The target is a C4-type zinc ribbon domain-containing protein from Lentisphaerota, possibly a single domain of it.

Target sequence: MRDTVKLLLRLQELELIREEARILRRHDQQDKMTQLDDTQRSLREQVEEQWLHRFDGLRRSGIAVVHEFGGICQNCRMSISLGMLNRMRKGESEWICPNCGRFLLLSDEG

Starting minibinder: EEEEEEEESEEEPEEQIELLIQLVRLLRQARSLKKQLKSASEERKEELKKRMKKIVKEMKKIQRAAEKYPDSDLYELMRALAKHFYKIMNQ

Backbone model:
């Protein structure tokens, strides 16, 4: 699950660049952004469709992927139980915040 | 055998994309900080202003790194985004 969430985080970052360019009305930059498009397409090809579908759904309302630090989801700021985090790290649970539904990139344990 | 310094990667598109990602992160932080300033107490405002100074320093580092590739396809986008960052910070 770690690799999938890393790919989704990178995909999200590229989408945010395009959103900012659109806000600045840099329409004349569209041809220069072909490299971003190719990278986004390559990333999407590496992620299973079920995760892309969830990701795209979440992205309609904002950020879809966030970090977890100290057992805290960095989107909703709610605590995640140690038992849940341990299951996620062992691959026994999906890397998804149980409160807000965003993908979590779990921190390395200290 | 030479200590040829590793020629910097020639596939610079990856470095330029990484700089863009960092730049957009700072731009979004600037918007968040300015929004928080509107409702902050005086003590909180001091903390927010310190964080704003820090991200300005980070933006300057990104801009210097971007100048390695002034002819790149993405350079003009980076300049436009940085200009917008400073507009937000100066509101």
């Amino acid at each position: 699950m770690r690799d999938t969430v890393k790919l989704l985080l990178r995909l999200q970052e590229l989408e945010l660049i395009r959103e900012e360019a659109r806000i600045l009305r840099r329409h004349d930059q569209q041809d220069k952004m072909t490299q971003l498009d190719d990278t986004q397409r390559s990333l999407r090809e590496q992620v299973e469709e079920q995760w892309l579908h969830r990701f795209d759904g979440l992205r309609r309302s904002g950020i879809a992927v966030v970090h977890e630090f100290g057992g805290i989801c960095q989107n909703c700021r709610m605590s995640i139980s140690l038992g849940m985090l341990n299951r996620m790290r062992k691959g026994e649970s999906e890397w998804i915040c149980p409160n807000c539904g965003r993908f979590l990139l779990l921190s390395d344990e200290g | 055998e030479e200590e040829e310094e590793e020629e910097e990667s020639e596939e610079e598109p990856e470095e330029q994309i990484e700089l863009l990602i960092q730049l957009v992160r700072l731009l979004r932080q600037a918007r968040s900080l300015k929004k928080q300033l509107k409702s902050a107490s005086e003590e909180r405002k001091e903390e927010l202003k310190k964080r704003m100074k820090k991200i300005v320093k980070e933006m300057k580092k990104i801009q210097r790194a971007a100048e390695k590739y002034p002819d790149s396809d993405l350079y003009e986008l980076m300049r436009a985004l940085a200009k917008h960052f400073y507009k937000i910070m100066n509101q």

All structures and effects on binding described here are estimates from a prediction model, and none has been measured.

The first candidate changes I to N at position 17, in binder helix 1, and predicted affinity decreases relative to the parent, the best design so far. Both side chains lie against target L36. The asparagine adds a hydrogen bond to target T39, and binder Q16 gains one to target Q35, but these apparently do not make up for replacing a hydrophobic group beside a leucine. The starting design remains the parent.

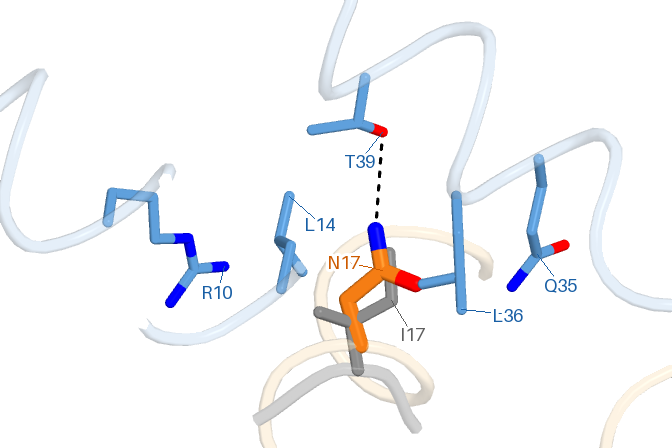
I to N at position 17 near target L36 and T39, with the old side chain gray, the new one orange and target residues blue. Only one of the repeated predictions is pictured each time, with dashes for its possible hydrogen bonds; some don't hold up in repeat predictions, and the text doesn't count them.

With A to Y at position 80, in helix 3, the candidate comes out behind in the prediction and is dropped. The alanine only grazes target L24 and R26, whereas the tyrosine rests against both and hydrogen-bonds to the backbone of L24. The added contacts do not explain the decrease.

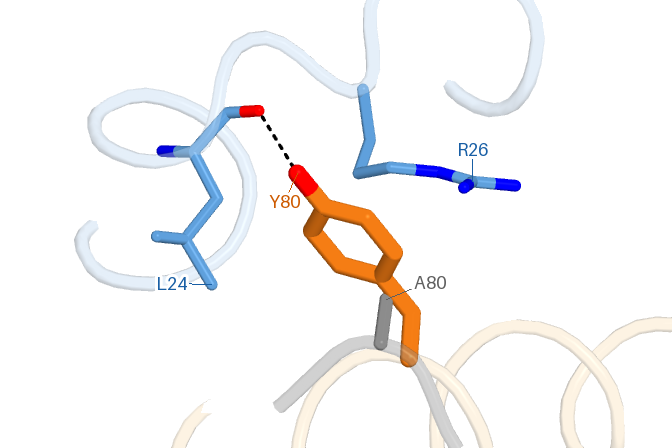
A to Y at position 80, with target L24 and R26.

The next candidate combines P to Y at loop position 13 with V to W at position 24 and L to K at position 27, both in helix 1. Predicted affinity is essentially unchanged, and the parent stays. Binder Y13 keeps the proline's contact with target Q35. The tryptophan covers target L16 and I17 as the valine did, reaches E13 and hydrogen-bonds to E20, while the lysine turns a packing contact with E20 into a salt bridge. However, binder R31 loses its own bridge to that glutamate and binder L81 loses touch with it, so gains and losses may cancel.

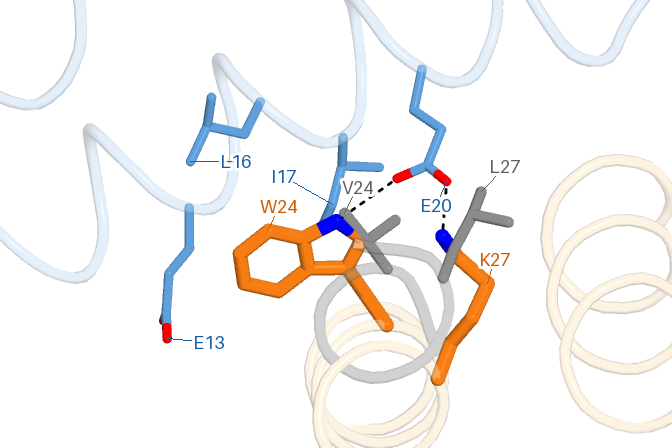
V to W at position 24 and L to K at position 27, with target E13, L16, I17 and E20.

Mutating E to D at position 18, I to K at position 21 and R to M at position 28, all in helix 1, sharply decreases predicted affinity. The shorter aspartate loses the salt bridge to target R10. Binder I21 lies against target R10 and E13, and the lysine replacing it pairs with E13 but brings a positive charge close to R10. The methionine keeps the arginine's contact with target L16 and adds I63. The disruption around R10 is a plausible cause, although no mutation is isolated, and none is kept.

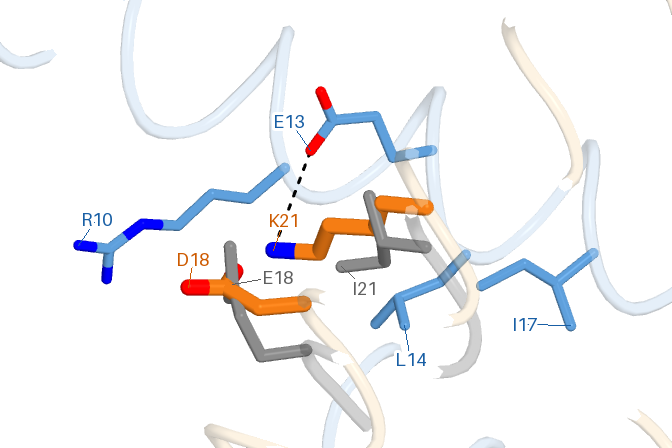
I to K at position 21 and E to D at position 18, with target R10, E13, L14 and I17.

A candidate carrying I to R at position 21, D to Q at loop position 73 and A to D at position 80 falls far behind in the prediction and is discarded. The arginine forms a salt bridge with target E13 but gives up the isoleucine's contact with R10. Meanwhile, the bridges from binder E18 to target R10 and from binder R25 to target E13 disappear. Binder Q73 only brushes target K32, against which the aspartate rested, and binder D80 remains peripheral. As with lysine, a positive residue at position 21 may upset the surrounding charge pairs.

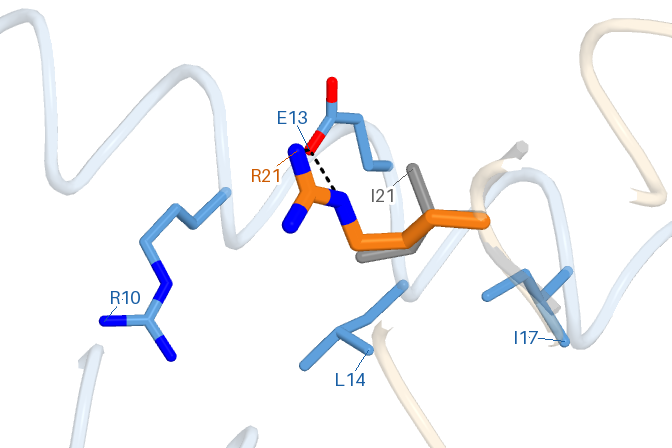
I to R at position 21, with target R10, E13, L14 and I17.

Changing E to T at position 76, early in helix 3, leaves predicted affinity about level. The glutamate skims target Q29, while the threonine settles against target K32. This contact at the edge of the interface seems to add little, and the parent is retained.

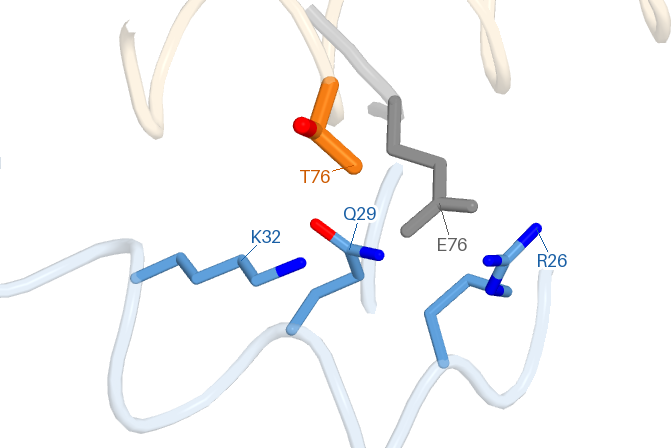
E to T at position 76, with target R26, Q29 and K32.

With E to P at position 76, predicted affinity increases, and this candidate becomes the parent. The proline makes only glancing contact with target Q29 and K32, and binder L81 loses its contact with target E20, so the contacts do not account for the gain. Proline is often well suited to the first turn of a helix and may steady the start of helix 3.

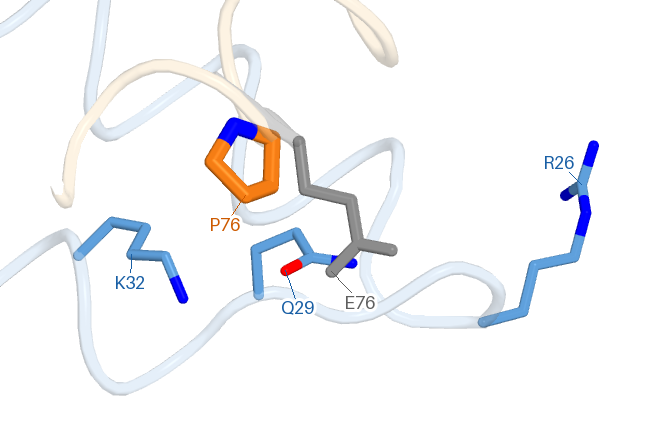
E to P at position 76, with target R26, Q29 and K32.

Replacing R with L at position 31, in helix 1, causes a large decrease in predicted affinity. The arginine forms a salt bridge with target E20, whereas the shorter, uncharged leucine finds no lasting partner. This single mutation suggests that a positive charge within reach of E20 matters greatly, and R31 is retained.

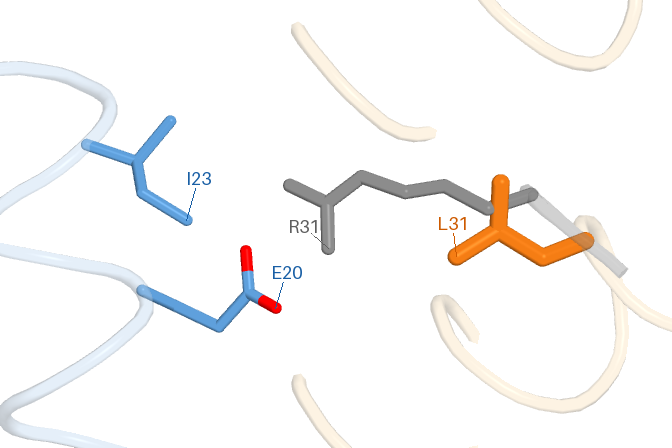
R to L at position 31, with target E20 and I23.

The candidate with E to Y at position 14, in helix 1, finishes level with the parent in the prediction and is not adopted. The glutamate only just reaches target R10, and the tyrosine makes no persistent contact. Binder L74 also loses its contact with target Q35. Position 14 appears to contribute little.

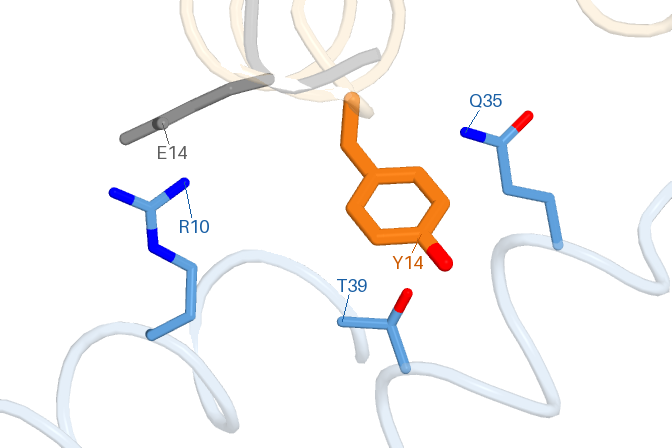
E to Y at position 14, with target R10, Q35 and T39.

Together, I to D at position 21, L to N at position 27 and A to W at position 80 greatly decrease predicted affinity, and the parent stands. In the parent, these positions meet target R10 and E13, target E20 and, lightly, target L24, respectively. The candidate cannot be placed reliably on the target, so its contacts are unknown. Losing hydrophobic side chains from helix 1 and adding bulk to helix 3 could each contribute.

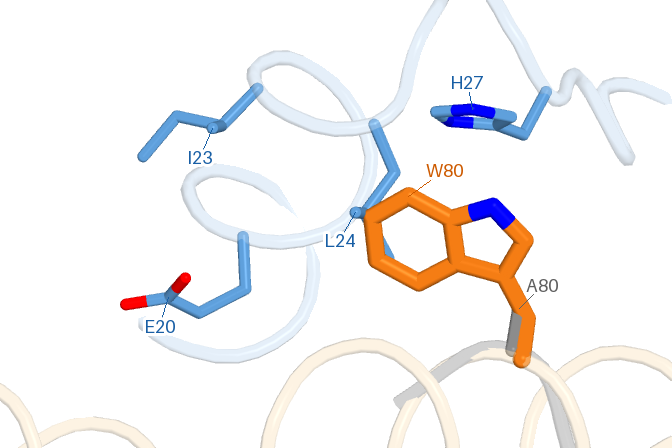
A to W at position 80, with the variant laid onto the earlier design's pose beside target E20, I23, L24 and H27.

Mutating L to F at position 20, in helix 1, puts the candidate far behind in the prediction, so leucine stays. Both residues sit against target I17, and binder L81 regains contact with target E20. The contacts leave the decrease unexplained, but the rigid aromatic ring may fit poorly in a space that suits leucine.

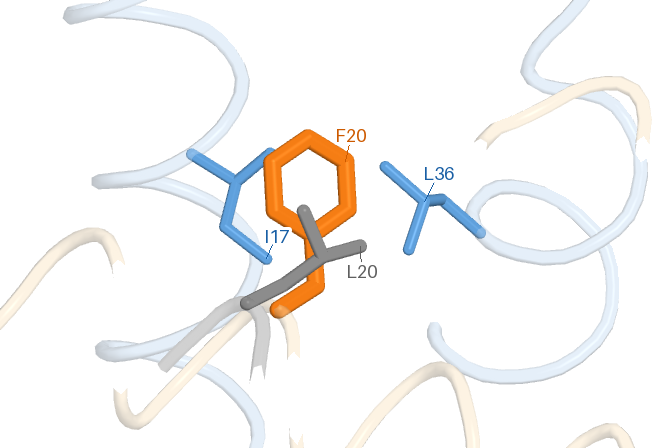
L to F at position 20, with target I17 and L36.

The next candidate carries E to P at loop position 8, R to E at position 44 in helix 2, and L to Y at position 74 in helix 3. It comes out ahead in the prediction, and all three mutations pass into the new parent. Positions 8 and 44 make no stable contact with the target before or after. The leucine at 74 rests against target Q35, while the tyrosine lightly touches K32, Q35 and L36. The contacts offer no clear explanation, and the gain cannot be assigned to any one mutation.

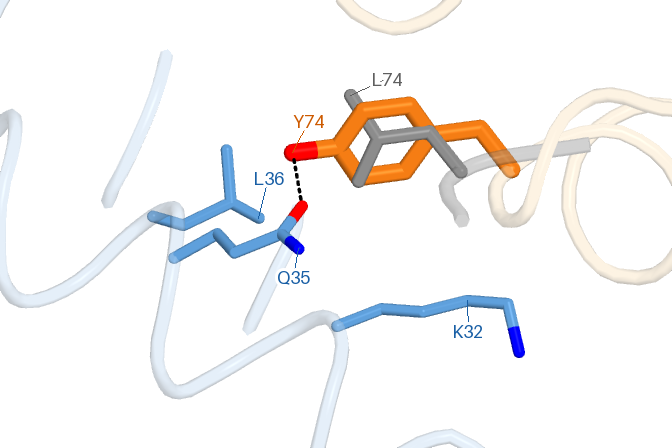
L to Y at position 74, with target K32, Q35 and L36.

Predicted affinity decreases with E to L at position 18, P to L at position 76 and A to T at position 80, and the candidate is set aside. Binder L18 cannot form the salt bridge to target R10, and binder L76 loses the proline's faint contact with target Q29. Binder A80 now rests against target R26, and the threonine adds L24, though binder L81 loses that same leucine. Removal of the bridge or of the proline could underlie the decrease.

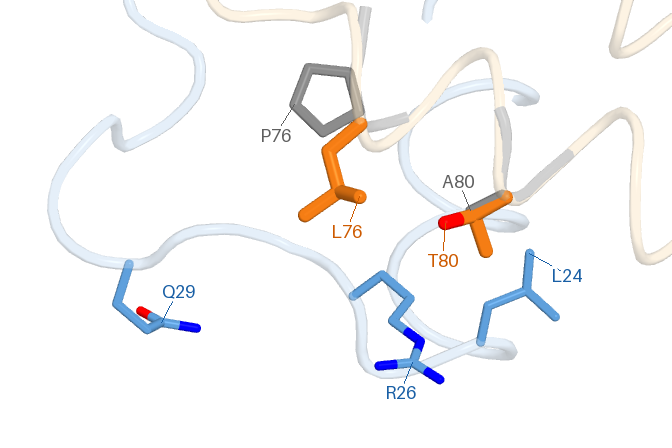
A to T at position 80 and P to L at position 76, with target L24, R26 and Q29.

A candidate with E to H at loop position 2, R to W at position 28 and H to V at position 84, in helix 3, ends up far behind in the prediction and is not kept. Position 2 stays clear of the target. The tryptophan retains contact with target L16 and adds I63, and the valine meets target L24 as the histidine did. Binder D73 gains a salt bridge to target K32, but binder V24 loses target E20 and binder L81 loses target L24. The changes may loosen the central packing, although their separate effects are unknown.

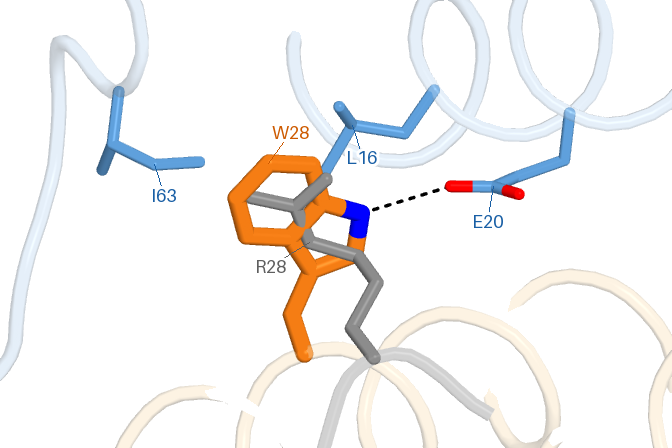
R to W at position 28, with target L16, E20 and I63.

Combining I to M at position 17, V to M at position 24 and L to H at position 77, in helix 3, produces a steep decrease in predicted affinity. The binder adopts a different pose. Position 17 moves from target L36 to L16 and I63, and position 24 shifts from target L16, I17 and E20 to E19, E20 and I23. The histidine hydrogen-bonds to target E20, whereas the leucine lay against target A21. The original hydrophobic side chains probably help hold the helices in register, and all are retained.

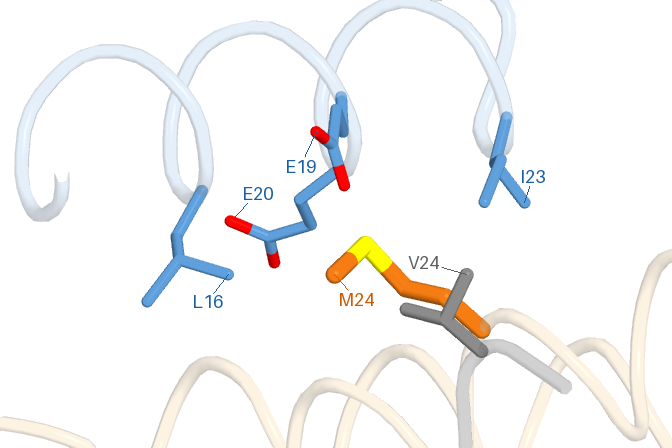
V to M at position 24, with the old binder laid onto the new pose beside target L16, E19, E20 and I23.

Changing A to G at position 80 makes no appreciable difference to predicted affinity, and alanine stays. The contact with target R26 fades to a light touch on L24 and R26, while binder P76 settles against target Q29. Taken with the tyrosine result, this suggests that a small residue is sufficient here.

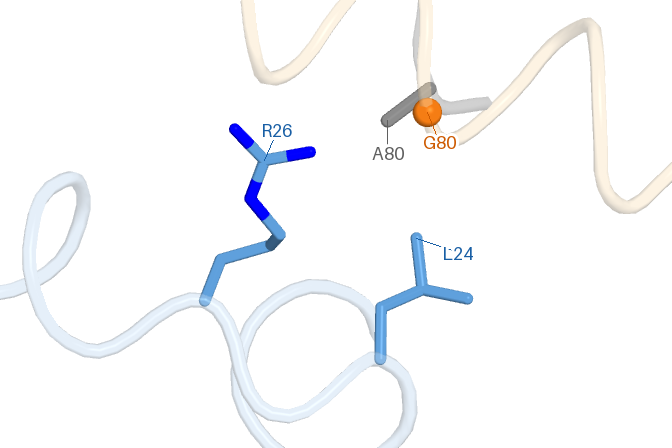
A to G at position 80, with target L24 and R26.

With D to V at position 73, the candidate and the parent are about even in the prediction, so the parent is kept. Both side chains lie against target K32, and binder R28 gains contact with target I63. A negative charge therefore seems dispensable at this loop position.

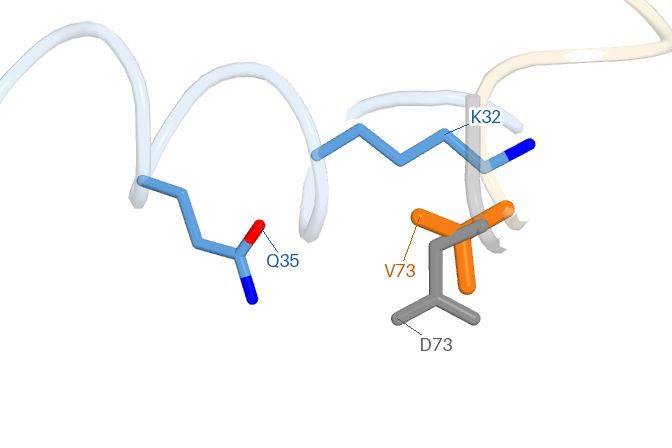
D to V at position 73, with target K32 and Q35.

The best design overall carries E to P at position 8, R to E at position 44, L to Y at position 74 and E to P at position 76. It comes out ahead of the starting design in the prediction, and its interface is modelled with confidence.

Final sequence: EEEEEEEPSEEEPEEQIELLIQLVRLLRQARSLKKQLKSASEEEKEELKKRMKKIVKEMKKIQRAAEKYPDSDYYPLMRALAKHFYKIMNQ

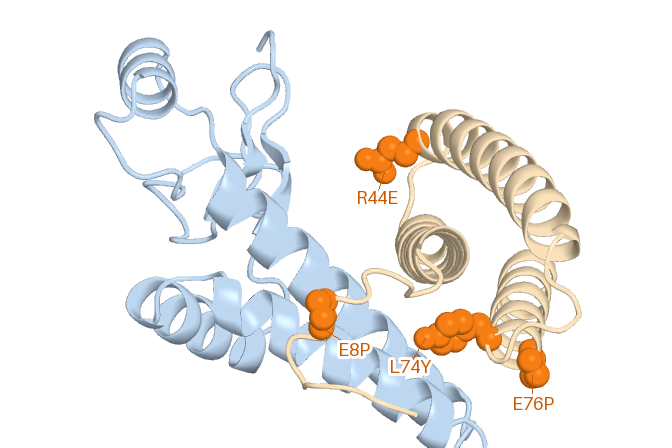
The final complex, with the target pale blue, the binder pale orange and side chains that differ from the start as orange spheres.

For this target, the predictions favor an aliphatic face on binder helix 1: I17 against target L36, L20 against target I17, I21 against target R10 and E13, V24 against target L16, I17 and E20, and L27 against target E20. Charge pairs flank this face, with binder R31 bridging to target E20 and, on less direct evidence, binder E18 to target R10. Binder R28 lies along target L16. Helix 3 completes the interface, with L77 against target A21, L81 and H84 against target L24, and a small residue at 80 beside target R26. Proline is favored at position 76, while positions 14 and 73 tolerate the substitutions tried.

The predictions argue against asparagine at binder position 17, phenylalanine at 20, leucine at 31 and tyrosine at 80. Every candidate with a charged residue at 21 or a hydrophobic replacement at 28 also falls far behind, although always alongside other mutations. Extra contacts alone do not reliably increase predicted affinity, and the gains come from mutations at the rim of the interface or away from it that leave the hydrophobic face of helix 1 intact.